# Designing a Minibinder Against an Rrf2 Family Regulator

An arginine stands out on this target. It sits in a helix between a proline and a tyrosine, offering a positive charge beside an aromatic ring, so a binder can meet it with acids, with flat rings, or with both. The target is an Rrf2 family transcriptional regulator, an iron-sulfur cluster assembly transcription factor from Candidatus Hakubella thermalkaliphila, and the sequence here may be one domain of it. Everything said here about binding rests on computed structures and computed outcomes, not on laboratory measurements.

Target sequence: MKITTKVQYAVRALFDLAYHGGGGPAQIKEISKRQKISPRYLEQIFHQLKKADLLETKRGPRGGYSLKKPAGEITLSQIVETLEGPLELVPCLKPGSTKECSVEESCVAKLVWQELQDKMESHFNALNLEELCRRARDMGIKREIRHRYMYYI

Starting minibinder, 69 residues: GEFDEDMSPEEEQKAFLEIYDEVKRRSGLSFDDDDDDDDDDDDDRDRFMEAVEKAFNEYLDEREAKLAS

Modelled complex:
């Protein structure tokens, strides 16, 4: 199992918006340039995030995308679920599954996968955009456009 | 890690852009992609983005099924 390109780009772009953009408003082209993600691909990702109420938009020349919630309330779990749906390592872990398995009652492997999935969900729920920003500061990553957005935070 | 066997991030973006351009051509919409003063409540833009999302997800699903065979 791997994190999809869409999820990777979404996490990078949302971090960029929170860290360099102060939570917004920020334009797609600014984030696209810093993160080297196609503007059209990024716009598609942000459209999905807006539909999920993680982002909002503002019209006008100082407009763009903004976080709709505080950075500390936007978790990696929310981002993944919005873009790829609920985490499931194997089909038989799908919530509400009625899929029959000939060895289900004796399937030790299912127990292992369920435990791993629970740990991954816990980890993703413990990480949010505010924590990513804190780690970036600890790493010494310099904010690139903070003067434009300093009065928003 | 190496994930070139599935599709690199660059390959995925190229596939997405090809689908984006085809959906835009079929839609007949003439909005400027680079315009910064977009209207967020534009129903045509929302329908376009939904069509692109659907087309791209179908492409990814078909590719994944092909690789799993």
């Amino acid at each position: 199992m791997k994190i999809t390109t869409k999820v990777q780009y979404a996490v990078r772009a949302l971090f960029d918006l929170a860290y360099h953009g102060g939570g917004g408003p920020a334009q797609i082209k600014e984030i696209s340039k810093r993160q080297k993600i196609s503007p059209r691909y990024l716009e598609q990702i942000f459209h999905q995030l807006k539909k999920a109420d993680l982002l909002e938009t503002k019209r006008g020349p100082r407009g763009g995308y903004s976080l709709k919630k505080p950075a500390g309330e936007i978790t990696l779990s929310q981002i993944v679920e919005t873009l790829e749906g609920p985490l499931e390592l194997v089909p038989c872990l799908k919530p509400g599954s009625t899929k029959e398995c000939s060895v289900e009652e004796s399937c030790v492997a299912k127990l292992v996968w369920q435990e791993l999935q629970d740990k991954m969900e816990s980890h993703f729920n413990a990480l949010n955009l505010e924590e990513l920003c804190r780690r970036a500061r600890d790493m010494g990553i310099k904010r690139e456009i903070r003067h434009r957005y300093m009065y928003y935070i | 890690g190496e994930f070139d066997e599935d599709m690199s991030p660059e390959e995925e973006q190229k596939a997405f852009l090809e689908i984006y351009d085809e959906v835009k051509r079929r839609s007949g919409l003439s909005f400027d992609d680079d315009d910064d003063d977009d209207d967020d409540d534009d129903d045509d833009r929302d329908r376009f983005m939904e069509a692109v999302e659907k087309a791209f997800n179908e492409y990814l699903d078909e590719r994944e099924a092909k690789l799993a065979s």

The arginine is the target's Arg40. In the starting model, binder helix 1 covered it with Phe16, Leu17 and Tyr20, while Asp21 and Asp33 formed salt bridges with it. Phe16 also reached the target's Tyr41 and Gln44. Helix 3 ran along target residues Glu43 to Lys51. Each variant below changed the best design so far, called the baseline.

## Proline 9 to histidine, tyrosine 20 to methionine, aspartate 46 to serine

Seemingly, this triple variant's predicted affinity for the target was lower than the baseline's. In the baseline, Pro9 rested on the target's Tyr9, Tyr20 lay over Arg40, and Asp46 only grazed His47. The variant's predicted structure was too uncertain to show what replaced those contacts. Losing the aromatic ring over Arg40 may have hurt, but the three mutations were not separated. The baseline stayed.

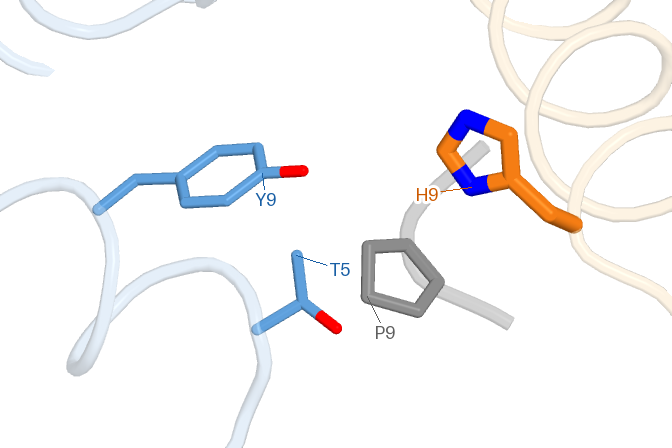
Proline 9 to histidine, laid onto the earlier design's pose, with the old side chain in gray, the new one in orange, and target residues Thr5 and Tyr9 in blue. Each close-up shows one of several predicted models, with close polar atoms joined by dashes; a bond that most other predictions lack is treated as absent in the text.

## Proline 9 to isoleucine, phenylalanine 16 to isoleucine, glutamate 53 to lysine

The binding call for this variant was a predicted weakening relative to the baseline. Phe16 had been lying against Arg40, Tyr41 and Gln44, and Glu53, on helix 3, had paired with Lys51 and hydrogen-bonded to Gln48. No reliable pose emerged for the variant. One plausible cost is charge: a lysine at 53 would face the target's Lys51 with a like charge. The baseline was kept.

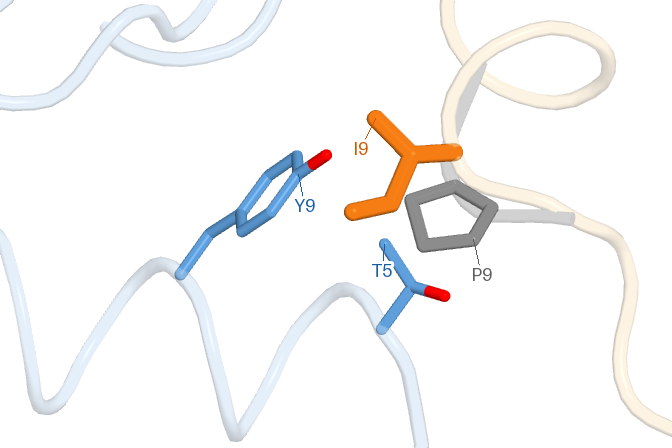
Proline 9 to isoleucine, laid onto the earlier design's pose, near target residues Thr5 and Tyr9.

## Phenylalanine 16 to tyrosine

Scored alone, this mutation drew a verdict of detrimental, again as a prediction. It kept the aromatic ring in the middle of helix 1 and added a hydroxyl, in a spot where phenylalanine had touched Arg40, Tyr41 and Gln44. The model did not place the new side chain with confidence, so the contacts offer no explanation. The baseline did not change.

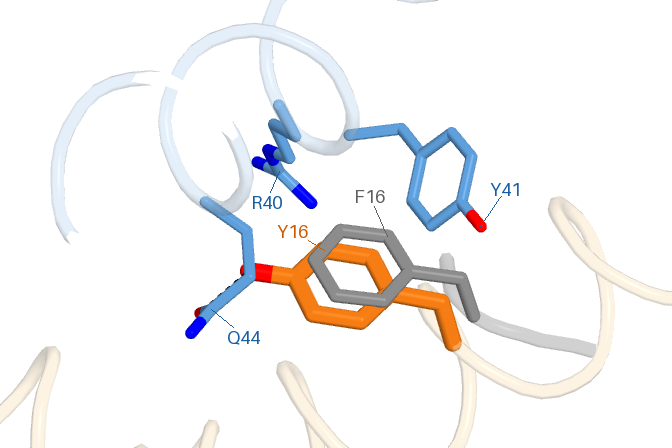
Phenylalanine 16 to tyrosine, with target residues Arg40, Tyr41 and Gln44.

## Tyrosine 20 to threonine

In tyrosine 20 to threonine versus the baseline, the predicted binding advantage went to the baseline. Tyr20 sits one helical turn after Phe16, and its ring had covered Arg40. Threonine is much smaller and has no ring, so it probably left the arginine less well covered, although the variant's own contacts could not be read reliably. Tyrosine remained.

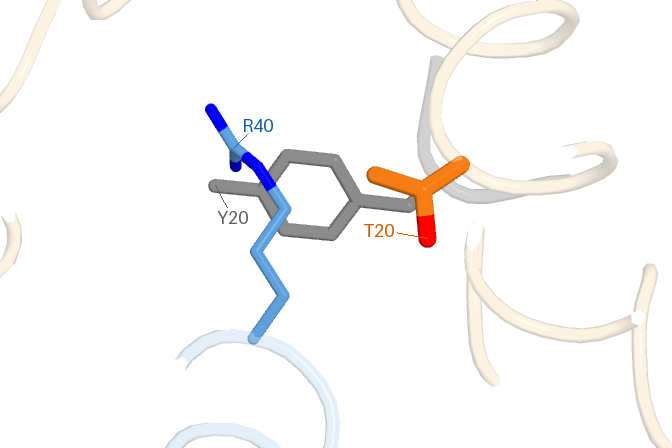
Tyrosine 20 to threonine, with target residue Arg40.

## Glutamate 53 to leucine

Against the target, this variant was predicted to perform better than the baseline. Glu53 had hydrogen-bonded to Gln48 and paired with Lys51. Leucine gave up both and lay against Gln44 and Gln48 instead, while the backbone hydrogen bond from the binder's Met49 to Gln44 also disappeared. Perhaps nonpolar packing was worth more here than a charged contact. As the only change, leucine 53 earned the gain, and it joined the baseline.

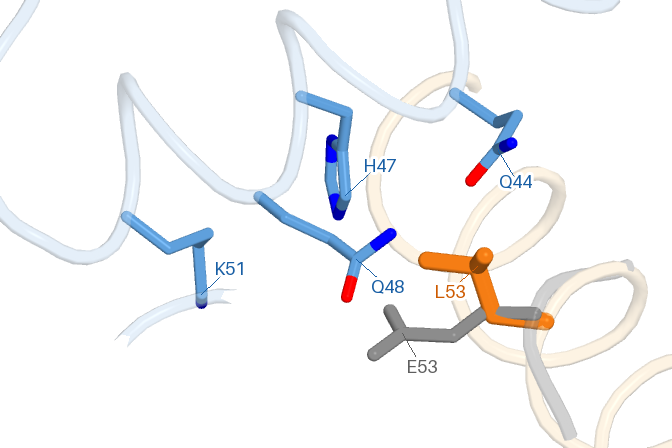
Glutamate 53 to leucine, with target residues Gln44, His47, Gln48 and Lys51.

## Phenylalanine 16 to leucine, aspartate 39 to alanine, arginine 45 to tyrosine

Honestly, this mutant looked like a large step backward in the predictions. Phe16 had kept its three-residue contact, Arg45 at the start of helix 3 had paired with the target's Glu43, and Asp39, in a loop, had no steady partner in this baseline. The variant's pose was unreliable. Losing the positive charge opposite Glu43 is a likely contributor, though it cannot be separated from the loss of the ring at 16. Nothing was carried forward.

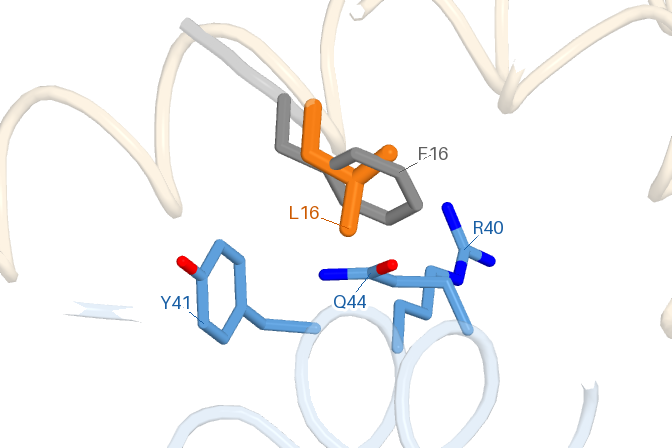
Phenylalanine 16 to leucine, laid onto the earlier design's pose, with target residues Arg40, Tyr41 and Gln44.

## Aspartate 6 to glutamate, glutamine 13 to valine, aspartate 36 to isoleucine

Seemingly, this variant's affinity was higher than the baseline's, by prediction. Glu6 kept the salt bridge with Lys2. Val13 gave up glutamine's contact with the target's Tyr9 and its hydrogen bond to the backbone of Ser38, but still lay against Tyr41. The biggest change was on helix 2, where Asp36 had touched nothing steadily: Ile36 settled among Ile28, Pro39, Arg40 and Glu43. Its neighbor Asp37 now met Gln27 and Ile28, with a hydrogen bond to the backbone of Ile28. The new nonpolar contact may account for much of the gain, but the mutations were tested together. All three became part of the baseline.

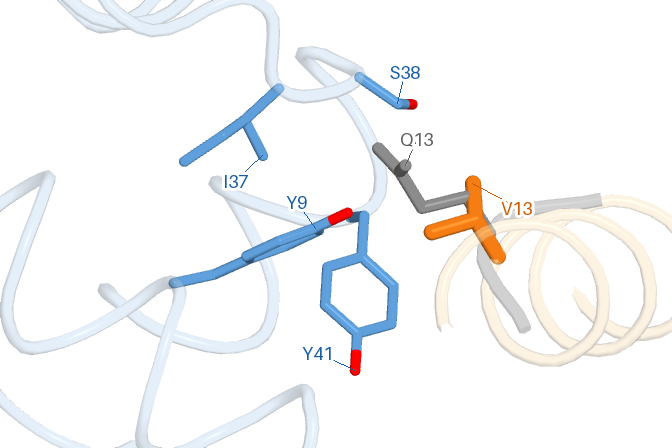
Glutamine 13 to valine, with target residues Tyr9, Ile37, Ser38 and Tyr41.

## Proline 9 to threonine, phenylalanine 16 to valine, aspartate 37 to glutamate

The binding call here was a predicted weakening, and a large one, relative to the baseline. Pro9 now only brushed Thr5 and Tyr9, so it had little to lose. Phe16 still covered Arg40, Tyr41 and Gln44, and Asp37 hydrogen-bonded to the backbone of Ile28 and Lys29. The variant's contacts could not be resolved. Valine offers far less surface than phenylalanine, which may be part of the cost. The baseline stood.

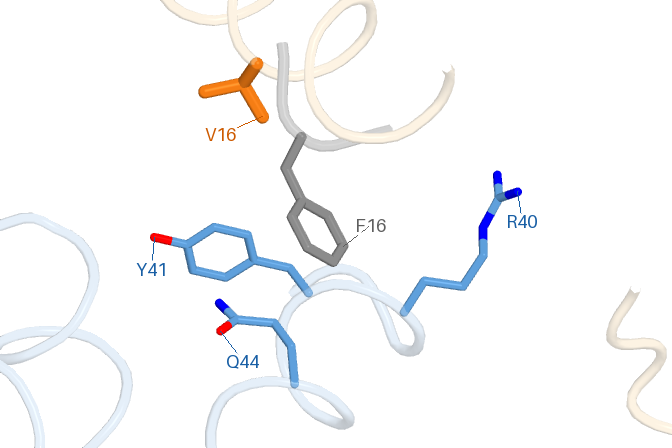
Phenylalanine 16 to valine, laid onto the earlier design's pose, with target residues Arg40, Tyr41 and Gln44.

## Methionine 49 to leucine, leucine 53 to glutamate, tyrosine 59 to phenylalanine

Scored together, these mutations were predicted to be inconsequential, about level with the baseline. Leu49 kept Glu43 and His47 and regained a backbone hydrogen bond to Gln44. Glu53 recovered its hydrogen bond to Gln48 and its salt bridge with Lys51, but lost leucine's contact with Gln44 and His47. Residue 59 had no steady target contact either way. Gains and losses may simply have offset each other. The baseline was retained, with leucine at 53.

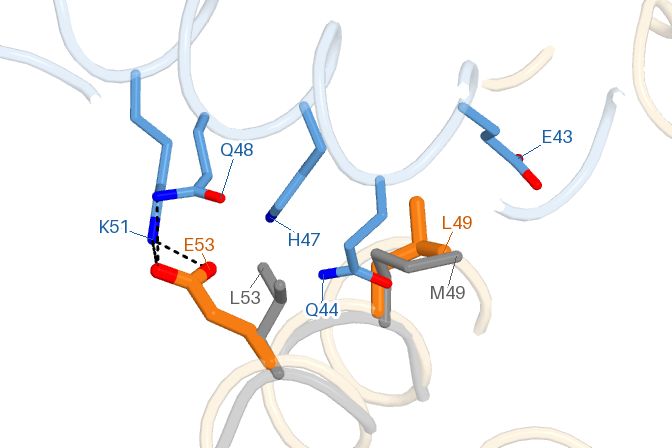
Leucine 53 to glutamate and methionine 49 to leucine, with target residues Glu43, Gln44, His47, Gln48 and Lys51.

## Isoleucine 36 to glutamate, aspartate 37 to asparagine, glutamate 50 to glutamine

In this variant versus the baseline, the predicted binding advantage lay with the baseline. Glu36 lost all of isoleucine's contacts, Asn37 lost the hydrogen bonds to the backbone of Ile28 and Lys29, and Gln50 lost the salt bridge with Lys51. A new hydrogen bond from Asp46 to His47 did not make up for this. Swapping a nonpolar side chain for an acid near the target's Glu43 was probably unhelpful, though the shares cannot be divided. The baseline held.

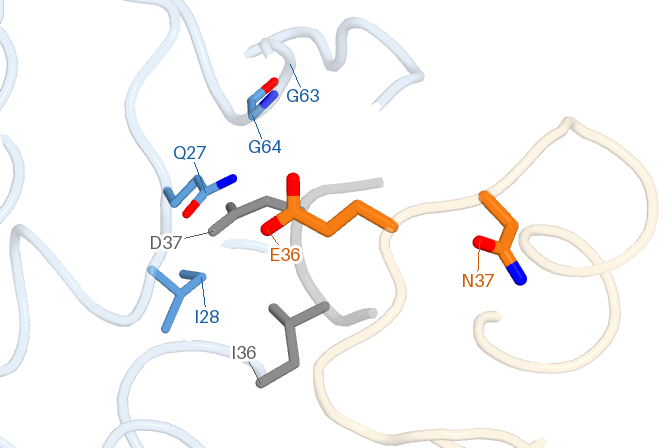
Isoleucine 36 to glutamate and aspartate 37 to asparagine, with the old binder laid onto the new pose and target residues Gln27, Ile28, Gly63 and Gly64 drawn.

## Valine 13 to arginine, phenylalanine 16 to tyrosine, aspartate 33 to glutamine

Against the target, this variant was predicted to perform far worse than the baseline. Val13 had lain against Tyr41, and Asp33 on helix 2 had paired with Arg40. The new pose was not dependable. Two of the changes worked against the site's charge, adding an arginine and removing an acid that faced Arg40, which may explain part of the drop. None of the three was kept.

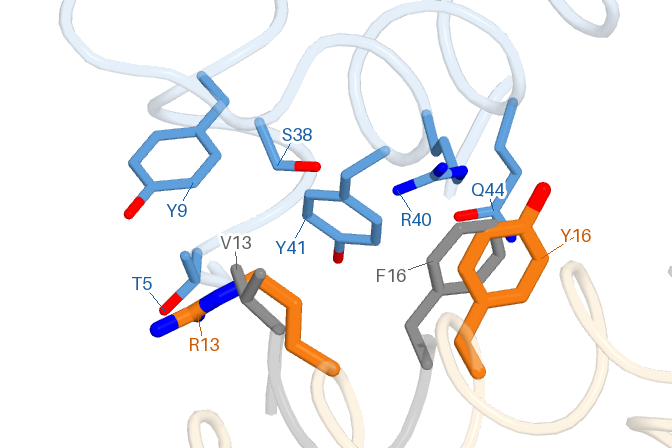
Phenylalanine 16 to tyrosine and valine 13 to arginine, with target residues Thr5, Tyr9, Ser38, Arg40, Tyr41 and Gln44.

## Glutamate 50 to leucine

Honestly, this mutant looked like a step backward, at least as predicted. Glu50, on helix 3, had hydrogen-bonded to His47 and formed a salt bridge with Lys51. Leucine kept only packing against His47. Asp40 gained a salt bridge with Arg59 and Asp46 a hydrogen bond to His47, yet the prediction still fell. The missing negative charge beside Lys51 is the likeliest reason. Glutamate stayed.

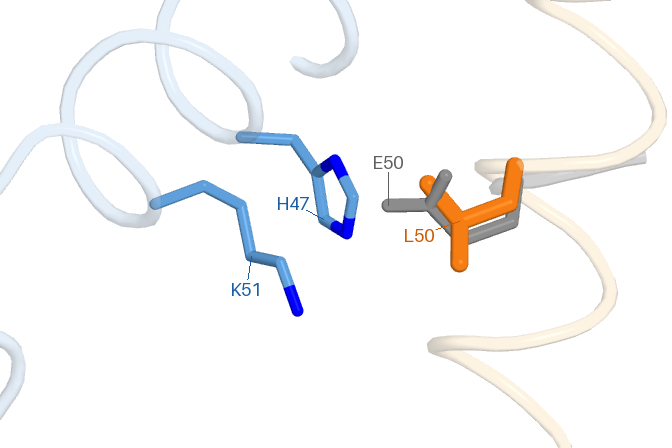
Glutamate 50 to leucine, with target residues His47 and Lys51.

## Leucine 17 to methionine

Seemingly, this variant's affinity was lower than the baseline's, according to the prediction. Yet residue 17, on helix 1, touched Arg40 both before and after. The only other recorded difference was that Glu50 no longer lay against Lys51. Contacts this similar do not really explain the result. Leucine was kept.

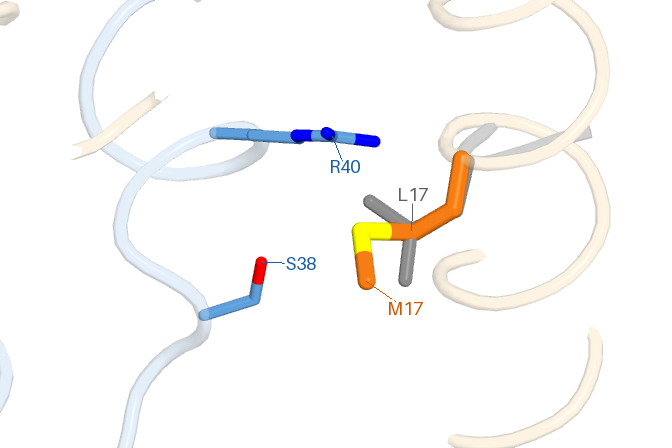
Leucine 17 to methionine, with target residues Ser38 and Arg40.

## Leucine 17 to asparagine, aspartate 40 to proline

The binding call for this pair was a predicted improvement relative to the baseline. Asn17 made only slight contact with Ser38 and Arg40, less than leucine had. Pro40, in the loop before helix 3, replaced an aspartate without a steady partner. It lay against Thr57 and Tyr65, and its backbone hydrogen-bonded to Lys50. Tyr20 also gained a hydrogen bond to Glu43. The nonpolar contact made by proline is a reasonable source of the gain, but neither mutation was tried alone. Both were carried forward.

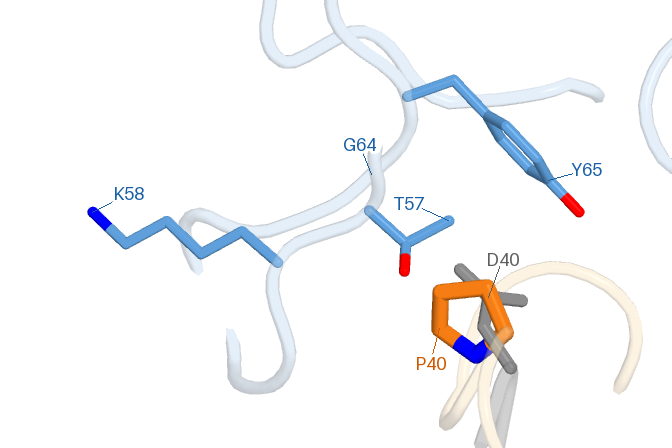
Aspartate 40 to proline, with target residues Thr57, Lys58, Gly64 and Tyr65.

## Arginine 45 to tyrosine, aspartate 46 to alanine, methionine 49 to leucine

Scored as a set, these mutations drew a predicted verdict of strongly detrimental. Tyr45 still touched Glu43 but lost the salt bridge, and Ala46 kept only a light contact with His47. Leu49 held its neighbors and added a backbone hydrogen bond to Gln44. Elsewhere, Tyr20 lost its hydrogen bond to Glu43. The lost charge pairing at 45 is a plausible cause, though not an isolated one. The baseline was unchanged.

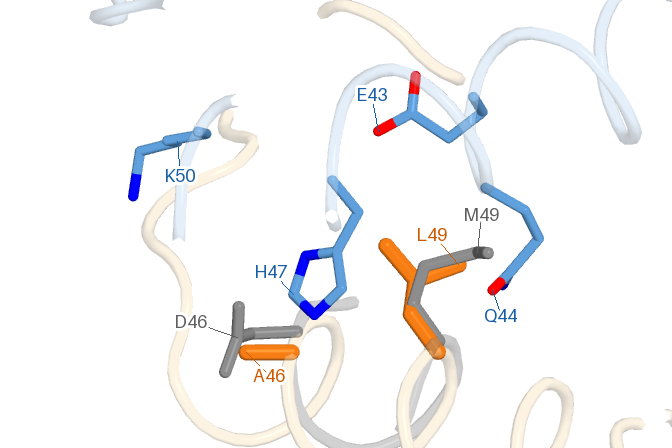
Methionine 49 to leucine and aspartate 46 to alanine, with target residues Glu43, Gln44, His47 and Lys50.

## Glutamate 6 to lysine, aspartate 37 to proline, methionine 49 to arginine

In this variant versus the baseline, the predicted binding advantage was strongly with the baseline. Lys6 lost the salt bridge with Lys2, as expected when like charges meet. Pro37 lost the hydrogen bonds to the backbone of Ile28 and Lys29. Arg49 did gain a salt bridge with Glu43, but that did not rescue the set. All three were dropped.

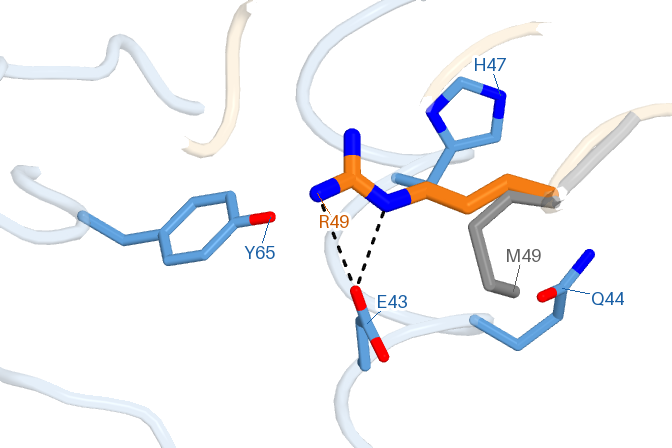
Methionine 49 to arginine, with target residues Glu43, Gln44, His47 and Tyr65.

## Phenylalanine 16 to tyrosine, methionine 49 to leucine, glutamate 50 to aspartate

Against the target, this variant was predicted to perform better than the baseline. Tyr16 kept phenylalanine's contacts with Arg40, Tyr41 and Gln44 and added a hydrogen bond to Gln44. Leu49 gained a backbone hydrogen bond to the same residue, and Asp50 kept both the hydrogen bond to His47 and the salt bridge with Lys51. The extra polar contacts may have helped, but tyrosine 16 had fared worse alone in an earlier background, so the credit belongs to the set. All three were adopted.

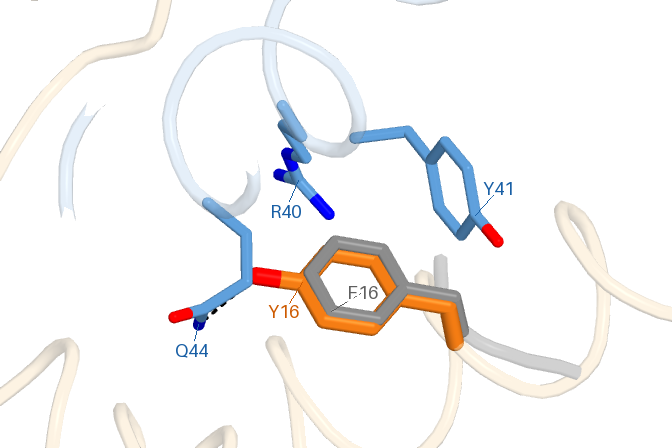
Phenylalanine 16 to tyrosine, with target residues Arg40, Tyr41 and Gln44.

## The finished design

That last variant was the overall best, predicted to be far better than the starting design, with a confidently modelled interface.

Final sequence: GEFDEEMSPEEEVKAYNEIYDEVKRRSGLSFDDDDIDDDPDDDDRDRFLDAVLKAFNEYLDEREAKLAS

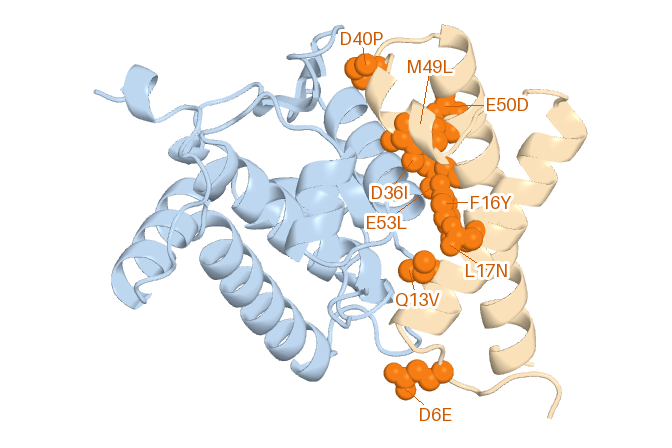
The whole final complex, with the target in pale blue, the binder in pale orange, and side chains that differ from the start as orange spheres.

## What this target wants from a binder

The predictions favor surrounding Arg40 with rings and acids. Position 16 wants an aromatic: isoleucine, leucine and valine all appeared in losing sets, while tyrosine's value seems to depend on its background. Tyrosine suits position 20, where threonine alone lost. Asp21 and Asp33 supply negative charge; the first was never varied, and the second was replaced only within a losing set.

Beside the arginine, nonpolar side chains are favored at 13, 36 and 40, facing Tyr41, the Ile28 and Pro39 patch, and Thr57 with Tyr65, though each arrived with other mutations. Aspartate looks best at 37, since glutamate, asparagine and proline all came in losing sets.

Along helix 3, charge should mirror the target: arginine at 45 for Glu43, and an acid at 50 for Lys51. An acid at 6 likewise suits Lys2. Leucine at 53 has the clearest support, having won alone, although a set that restored glutamate there came out level. Leucine at 49 is tolerated, with mixed results across its sets.

What to avoid, on these predictions, is positive charge near Lys2 or Lys51, loss of the acid at 50, and small or ringless side chains over Arg40.